# Fitting a minibinder to a kinesin light chain

The target was a kinesin light chain from Rotaria, or possibly one domain of it. Its binding site was a largely helical surface, with an adjoining loop, that mixed nonpolar, polar and charged side chains.

Target sequence: MALVIFQKHRPLDHPDLGIAHNSIGSVYGSLGEHDLAMEHFNLSLKIYKKSLPPEHPHVAMTLENMGLAHEDNDDLEQALVFYKKAASIFRHCLPLTHPRVIEIESDVQRILSSLK

Starting binder, 94 residues: SRLARLFLRIIRILRELDRRYEERLEEGDDDDEDEEFIEELFERLYELIYRFNRDVRRRRRRIPEEDRDRDIDEKMREILKLLLRIIKAIERRR

Here is the predicted structure of the unmutated complex.
């Protein structure tokens, strides 16, 4: 019985493309271009779904950026949803003392304070 | 300033990525060392852009100034321009 040999190829969903789209989304968010930011974040997540495990730090970072974009747009309840999703992944992947975990928990508390 | 240093590091990485993708188009084939280096550049780029954008938000929350905000916006538009070129280059390889 012959084994099938892997062909080397470059799929459309390469992780570098996901990183590039996430970076574009974060810059559009900082420029106040909310709809363009979300478009690129969603493209990034689509690529990551095909190229990375679901609890990968890059997925969490994109979710965190979506939270930041919603916060910039005064959608604080939606921002909290995304920050909590990101925090859940970071706590799974990283020690609780890791700077990224501390930072996202601070983001969650900031939004909770703003919501009264 | 930290923000200026982050910007310069980001631009250096983006220009290097642009150059390497142009090289790949001309040579037609990648080697494993070039592929690994490009992946490392993207990981570094990801962290630097993340820090840059968070520093921009912190500055804006504290004491935003119109002239400083225009300068920051110009930096962000340059980053954006280079990122869009790099996506185009990645997509041409596919």
């Amino acid at each position: 019985m012959a084994l099938v040999i892997f062909q080397k190829h470059r799929p459309l969903d390469h992780p570098d493309l996901g990183i590039a789209h996430n970076s574009i989304g974060s810059v559009y968010g900082s420029l106040g271009e909310h709809d363009l930011a979300m478009e690129h974040f969603n493209l990034s997540l689509k690529i990551y779904k095909k190229s990375l495990p679901p609890e990968h730090p890059h997925v969490a970072m994109t979710l965190e950026n979506m939270g930041l974009a919603h916060e910039d747009n005064d959608d604080l309840e939606q921002a909290l949803v995304f920050y909590k999703k990101a925090a859940s992944i970071f706590r799974h992947c990283l020690p609780l003392t890791h700077p990224r975990v501390i930072e996202i928990e601070s983001d969650v508390q900031r939004i909770l304070s703003s919501l009264k | 300033s930290r923000l200026a240093r982050l910007f310069l590091r980001i631009i250096r990485i983006l220009r290097e990525l642009d150059r390497r993708y142009e090289e790949r188009l001309e040579e037609g084939d990648d080697d494993d060392e070039d592929e690994e280096f490009i992946e490392e550049l993207f990981e570094r780029l990801y962290e630097l852009i993340y820090r840059f954008n968070r520093d921009v938000r912190r500055r804006r929350r504290r004491i935003p100034e119109e002239d400083r905000d225009r300068d920051i916006d110009e930096k962000m538009r340059e980053i954006l321009k280079l990122l869009l070129r790099i996506i185009k280059a990645i997509e041409r390889r596919r």

The binder met this site mainly through its second and third helices. Each round mutated the baseline, the best design so far, and only improvements were carried forward. Every structure and outcome here was computed, and none was measured in a laboratory.

## Round 1

The binder received glutamate in place of Arg51, tyrosine in place of Arg54, tryptophan in place of Leu84 and asparagine in place of Ile90. Next to the baseline, this variant was predicted to bind worse. On helix 2, both arginines had formed salt bridges with the target's Glu103, and Arg54 also with Glu64 and Asp107. Neither replacement could pair with that acidic cluster, and Trp84's added contact with target His40 apparently did not compensate.

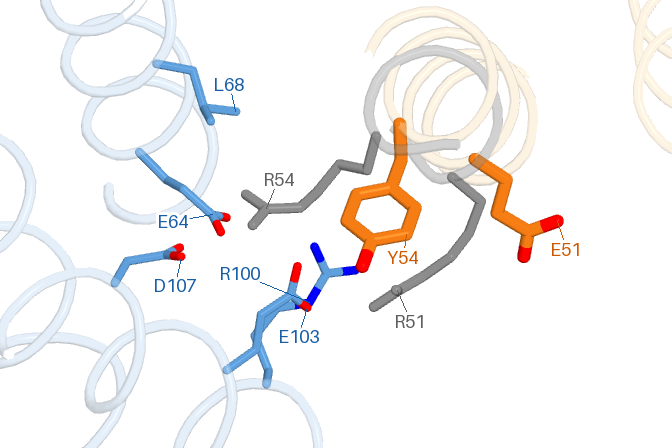
Tyr54 and Glu51 near target Glu64, Glu103 and Asp107, with old side chains gray, new ones orange and target residues blue. These views use one predicted model apiece and draw its polar contacts as dashes; only those that persist from model to model count as bonds in the text.

## Round 2

With glutamate in place of Asp32, lysine in place of Phe42, isoleucine in place of Glu43 and serine in place of Leu83, the variant was expected to bind far less avidly. Lys42 gained a salt bridge to target Asp16, but Ile43 lost the hydrogen bond to target His58, and the small Ser83 no longer reached target Ser23. Reduced nonpolar packing may have outweighed the new ion pair.

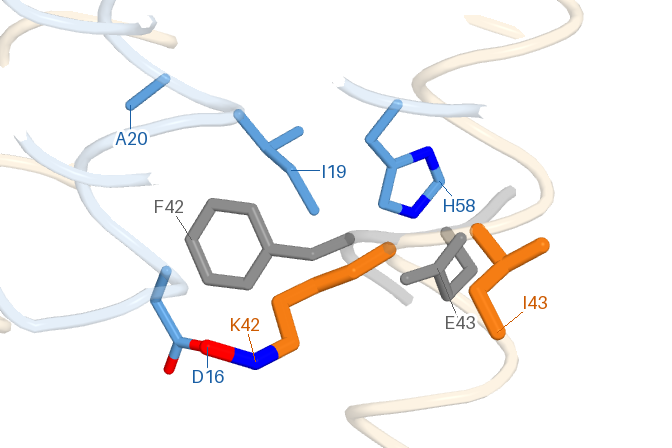
Lys42 and Ile43 with target Asp16, Ile19 and His58.

## Round 3

Given methionine in place of Phe42, asparagine in place of Tyr46, alanine in place of Arg68 and serine in place of Arg94, the binder was predicted to hold the target more tightly. Flexible Met42 kept the packing on target Asp16 and Ile19 and added Ala20. Asn46 gave up target His58 but hydrogen-bonded to Asn22. Position 68 made no lasting contact, and Ser94 only grazed the target's loop. A closer fit along helix 2 was a plausible cause, and all four mutations entered the baseline.

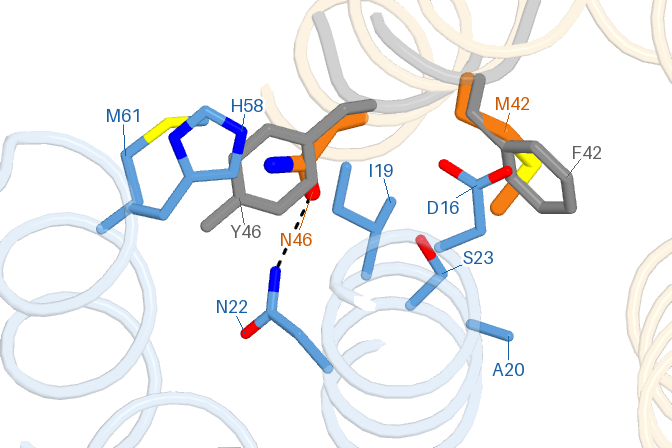
Asn46 and Met42 with target Ile19, Ala20, Asn22 and His58.

## Round 4

The next mutations were glutamine in place of Glu47, alanine in place of Arg57, phenylalanine in place of Arg60 and asparagine in place of Asp73, and predicted binding worsened. Ala57 was too short for Arg57's salt bridge to target Asp72 and packing on Leu68. Phe60 could not hydrogen-bond to the backbone of target Ser30, and Gln47 reduced a salt bridge with target Arg100 to a hydrogen bond. These polar losses may have added up.

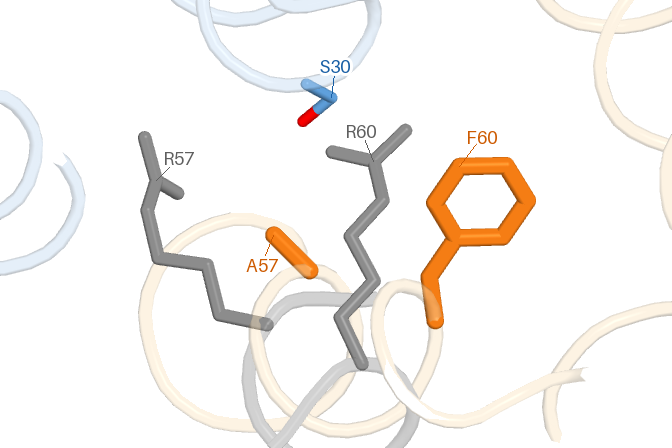
Ala57 and Phe60 near target Ser30, with the old binder laid onto the new pose.

## Round 5

With isoleucine in place of Arg20, glutamate in place of Asp32, alanine in place of Arg51 and lysine in place of Arg61, modelled engagement of the target persisted essentially unchanged. Lys61 gained a salt bridge to target Glu71, though it still lay near the like-charged Arg110. Ala51 shed both an attraction to target Glu103 and a repulsion from Arg100, which may have cancelled.

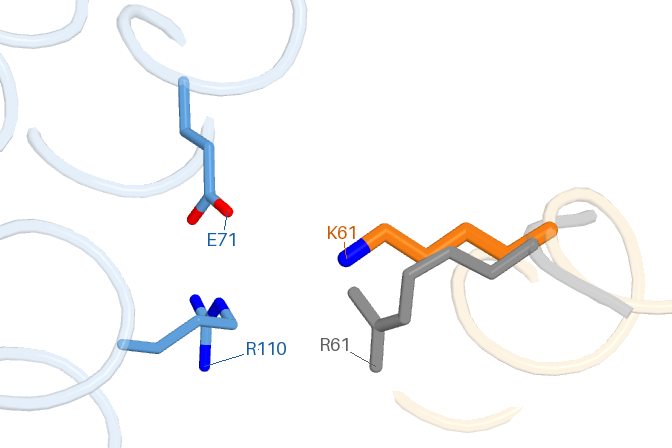
Lys61 with target Glu71 and Arg110.

## Round 6

When the binder took arginine in place of Glu47, valine in place of Ile49, histidine in place of Arg77 and isoleucine in place of Leu83, predicted binding stayed level. The salt bridge from position 47 to target Arg100 vanished, suggesting it was dispensable. On helix 3, Ile83 added target Ala20 to its contacts with Ser23 and Ile24, while His77 still rested on target Leu31.

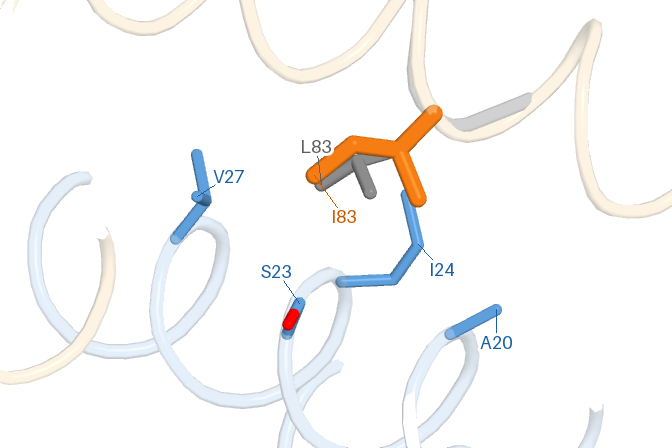
Ile83 with target Ala20, Ser23 and Ile24.

## Round 7

Next to the baseline, a variant with methionine in place of Arg54, lysine in place of Arg57, serine in place of Arg77 and phenylalanine in place of Leu80 was predicted to bind far worse. Met54 kept target Leu68 but lost the acidic cluster, Ser77 left target Leu31, and the binder's Tyr50 lost its hydrogen bond to target Glu103. Lys57 and Phe80 gained target Glu71 and Val27, respectively. The losses spanned both helices, and none could be singled out.

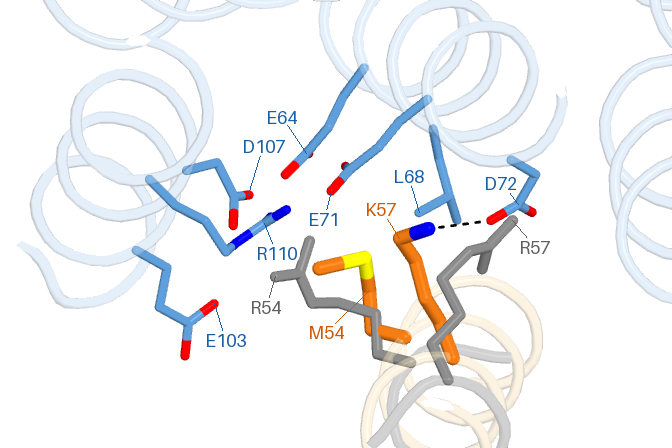
Lys57 and Met54 with target Glu64, Leu68, Glu71, Asp72 and Glu103.

## Round 8

With lysine in place of Ile38, methionine in place of Arg51 and histidine in place of Leu80, the variant was expected to bind less avidly. Position 38 stayed peripheral, and Met51 lost target Glu103, as the tolerated alanine had. His80 added a hydrogen bond to target Tyr28 and packing on Val27, but the binder's Arg77 slipped off target Leu31. A ring at position 80 may have disturbed the local fit.

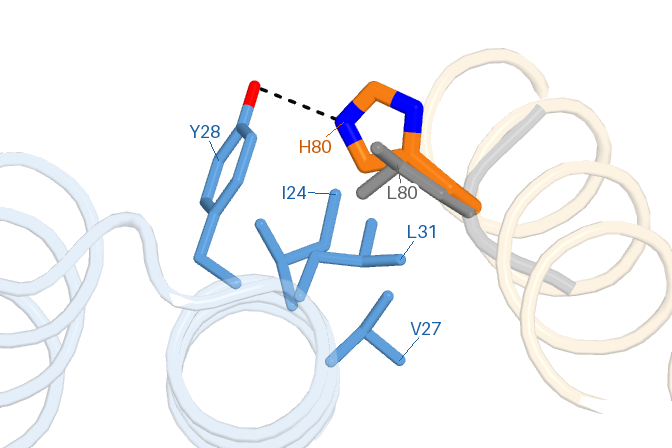
His80 with target Ile24, Val27, Tyr28 and Leu31.

## Round 9

Given leucine in place of Glu47, valine in place of Tyr50, glutamate in place of Arg60 and lysine in place of Arg77, the binder was predicted to hold the target far more weakly. Tyr50 had hydrogen-bonded to target Glu64 and Glu103 and packed on Arg100, whereas short Val50 scarcely reached the surface, a likely contributor. Leu47 traded its salt bridge for packing, while Glu60 and Lys77 lost target Ser30 and Leu31, respectively.

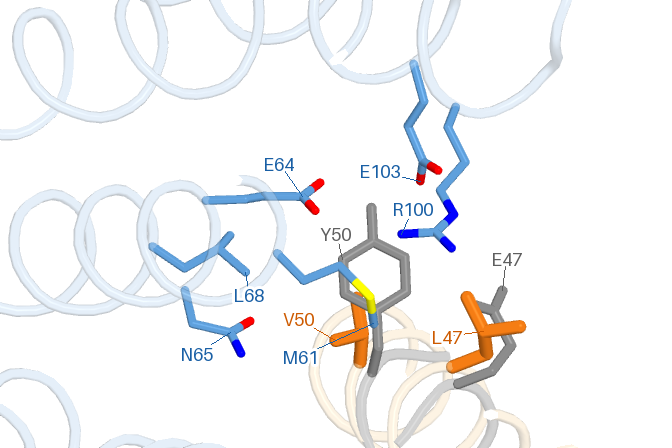
Val50 and Leu47 with target Met61, Glu64, Arg100 and Glu103.

## Round 10

The mutations were histidine in place of Arg54, asparagine in place of Arg77 and phenylalanine in place of Ile90, and predicted binding held. His54 met target Glu64 and Glu103 with hydrogen bonds, so salt bridges there appeared replaceable. Asn77 kept target Leu31, and the larger Phe90 extended to target Pro11 and His14 without evident benefit.

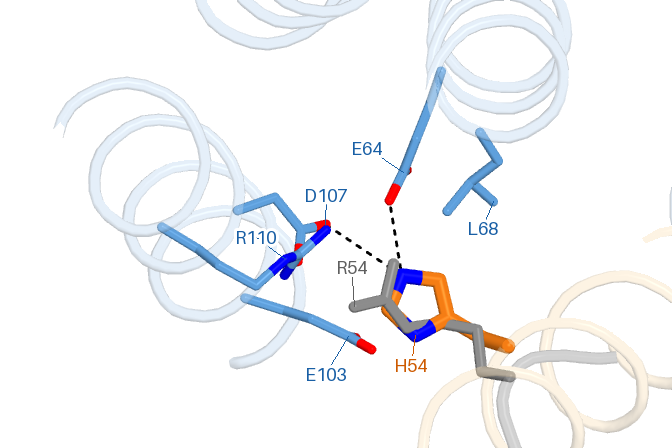
His54 with target Glu64, Glu103 and Asp107.

## Round 11

With histidine in place of Arg57, threonine in place of Arg77 and tyrosine in place of Leu83, modelled engagement remained much the same. His57 still packed on target Leu68 and exchanged the salt bridge to Asp72 for a hydrogen bond. Thr77 only brushed target Leu31, while Tyr83 covered target Ala20, Ser23 and Ile24, suggesting room there for a large side chain.

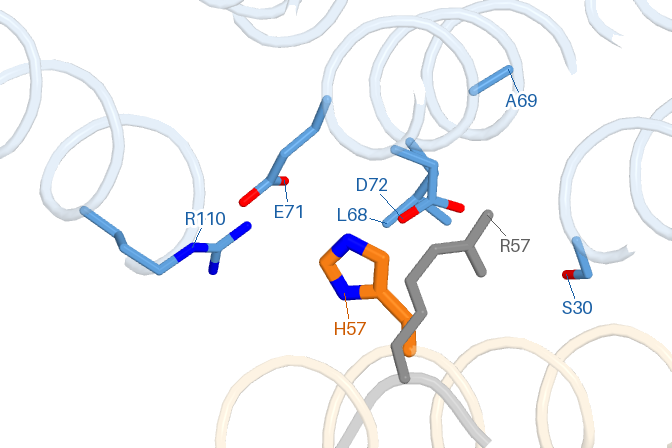
His57 with target Leu68, Glu71 and Asp72.

## Round 12

When the binder took isoleucine in place of Arg24, histidine in place of Tyr50 and leucine in place of Ile87, predicted binding went up. His50 gave up tyrosine's hydrogen bonds to the acidic cluster, instead bonding to target Asn65 and packing on Met61 and Glu64. The smaller ring may have suited this spot, but it was not tested alone. Binder position 24 made no lasting contact, and Leu87 kept target His21 and Ile24 while losing Leu17 and Ala20. All three mutations joined the baseline.

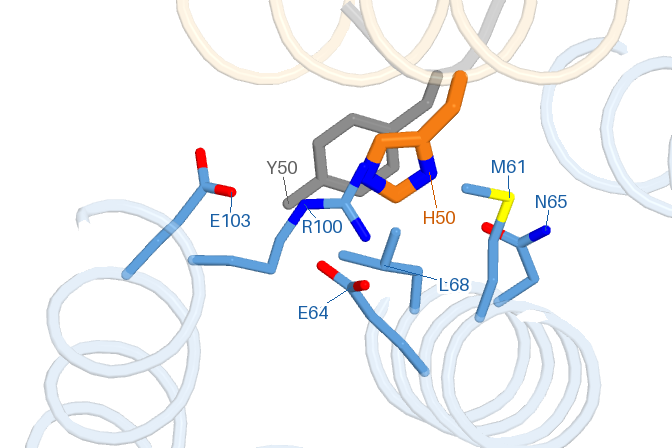
His50 with target Met61, Glu64 and Asn65.

## Round 13

Next to the new baseline, a variant with arginine in place of Glu43, lysine in place of Arg54, lysine in place of Leu80 and asparagine in place of Ser94 was predicted to bind about equally well. Lys54 preserved the salt bridges to the acidic cluster, and Lys80 packed on target Val27 and Tyr28, presumably through its aliphatic stem. Arg43 lost the hydrogen bond to target His58 at no evident cost.

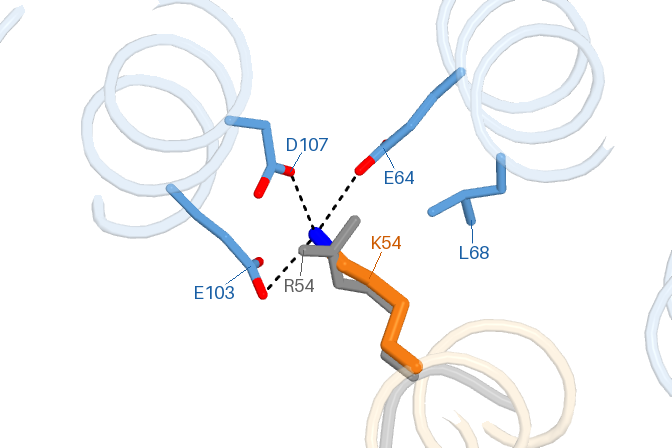
Lys54 with target Glu64, Glu103 and Asp107.

## Round 14

With asparagine in place of Met42, leucine in place of Asn53, valine in place of Arg54 and threonine in place of Arg60, the variant was expected to bind about as well as the baseline. Asn42 lost target Ala20, Val54 lost its salt bridges and Thr60 left target Ser30. Leu53 traded hydrogen bonds to target Ser26 and Ser30 for packing on Ser26 and Val27. The contacts did not explain why so many losses were tolerated.

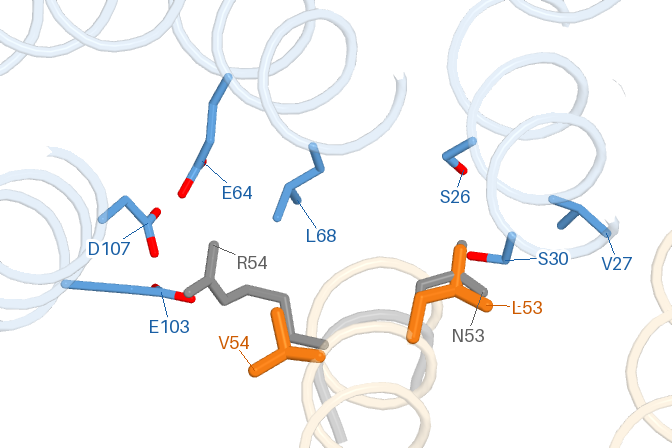
Val54 and Leu53 with target Ser26, Val27, Ser30 and Glu103.

## Round 15

Given asparagine in place of Glu43, methionine in place of His50 and leucine in place of Arg54, the binder was predicted to hold the target about equally tightly. Asn43 kept the hydrogen bond to target His58, and Met50 packed on target Met61, Glu64 and Asn65. Leu54 touched only target Leu68, again suggesting that this baseline could spare the salt bridges.

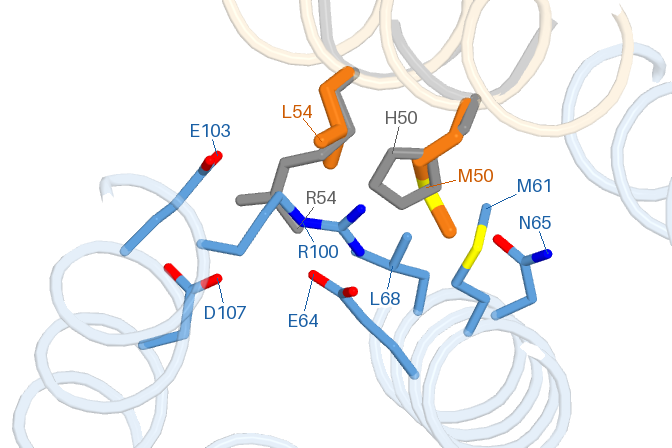
Leu54 and Met50 with target Met61, Glu64, Asn65 and Leu68.

## Round 16

The mutations were valine in place of Ile49, glutamate in place of Asp73 and methionine in place of Ile90, and predicted binding held. These conservative exchanges changed little: Val49 settled on target Ser23, Glu73 stayed on target Leu31, and Met90 added target Ala20 to Asp16 and Leu17.

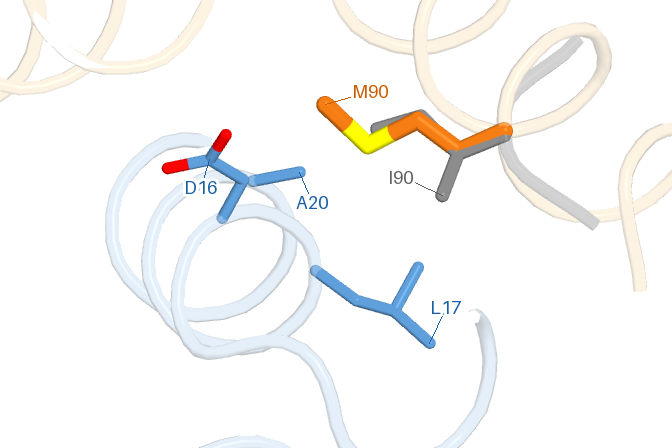
Met90 with target Asp16, Leu17 and Ala20.

## Round 17

With asparagine in place of Asp30, aspartate in place of Glu39 and methionine in place of Ile90, modelled engagement persisted largely unchanged. Met90 again reached target Ala20, and Asn30 made no lasting contact. Asp39 formed a salt bridge with target Arg10 but approached the like-charged Asp16, perhaps offsetting the gain.

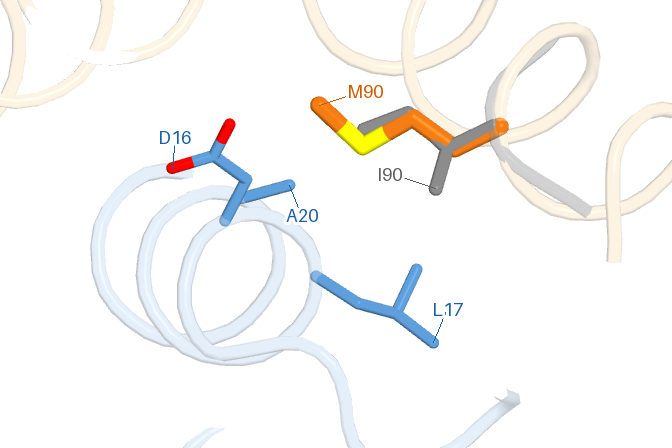
Met90 beside target Asp16, Leu17 and Ala20.

## Round 18

When the binder took glutamate in place of Asp32, phenylalanine in place of His50, glycine in place of Asn53 and leucine in place of Met76, predicted binding stayed level. Phe50 lost the hydrogen bond to target Asn65 but spread onto Leu68 and Arg100, possibly balancing the hydrogen bonds that Gly53 could not make. Leu76 preserved the packing on target Val27, Ser30 and Leu31.

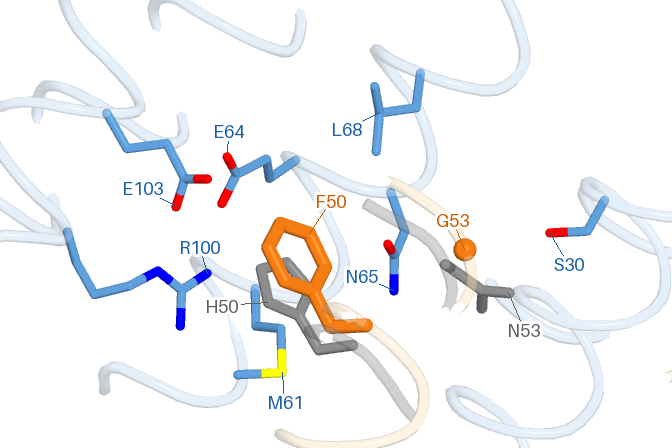
Phe50 and Gly53 with target Ser30, Asn65, Leu68 and Arg100.

## Round 19

Next to the baseline, a variant with phenylalanine in place of Met42, alanine in place of Arg54, isoleucine in place of Arg60 and lysine in place of Arg93 was predicted to bind worse. Phe42 lost target Ala20, and the other three made no lasting contact. Round 14 had tolerated similar losses, but here the binder's Arg51 also parted from target Glu103. Although His50 gained a hydrogen bond to that glutamate, the combined retreat may have been too great.

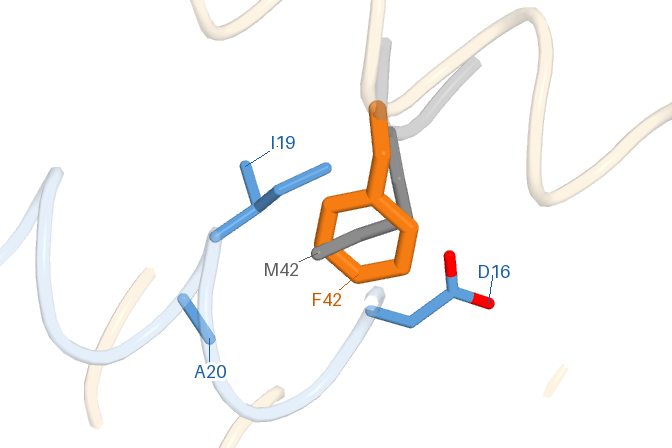
Phe42 with target Asp16, Ile19 and Ala20.

## The resulting design

The best design came from round 12 and carried its mutations together with those of round 3. It was predicted to bind better than the starting design, with a confidently modelled interface.

Final binder: SRLARLFLRIIRILRELDRRYEEILEEGDDDDEDEEFIEELMERLNELIHRFNRDVRRRRRRIPEEDADRDIDEKMREILKLLLRILKAIERRS

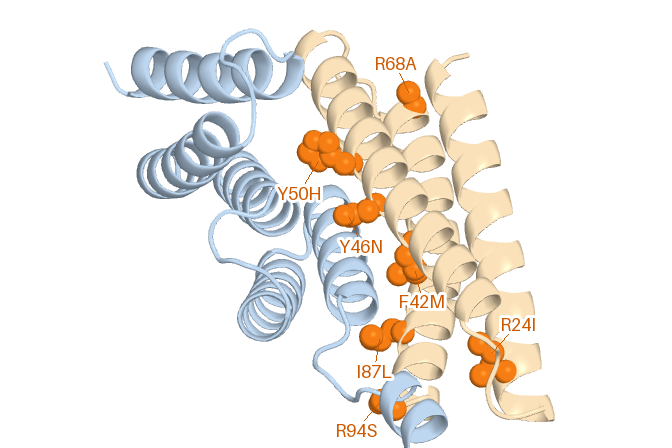
The final complex, with the target pale blue, the binder pale orange and side chains that differ from the start as orange spheres.

## What the predictions favored

Because mutations came in groups, these preferences were inferences. On binder helix 2, the predictions favored methionine at 42 against target Asp16, Ile19 and Ala20, and asparagine at 46 beside target Asn22. Position 50 suited a side chain long enough to cover target Met61, Glu64 and Asn65: histidine, with methionine and phenylalanine as alternatives. Arginine or histidine at 57 served target Leu68 and Asp72. Arg54 complemented the acidic cluster, although several uncharged replacements were tolerated.

On helix 3, the predictions favored mostly nonpolar packing at 76, 80, 83, 84, 87 and 90, along the target surface from Leu17 to Leu31, with position 77 still touching that last leucine.

The choices to avoid, each seen only in variants predicted to bind worse, included lysine at 42, valine at 50, alanine at 54 or 57, rings at 80 and serine at 83. Extra salt bridges and broader contacts did not in themselves ensure better predicted binding.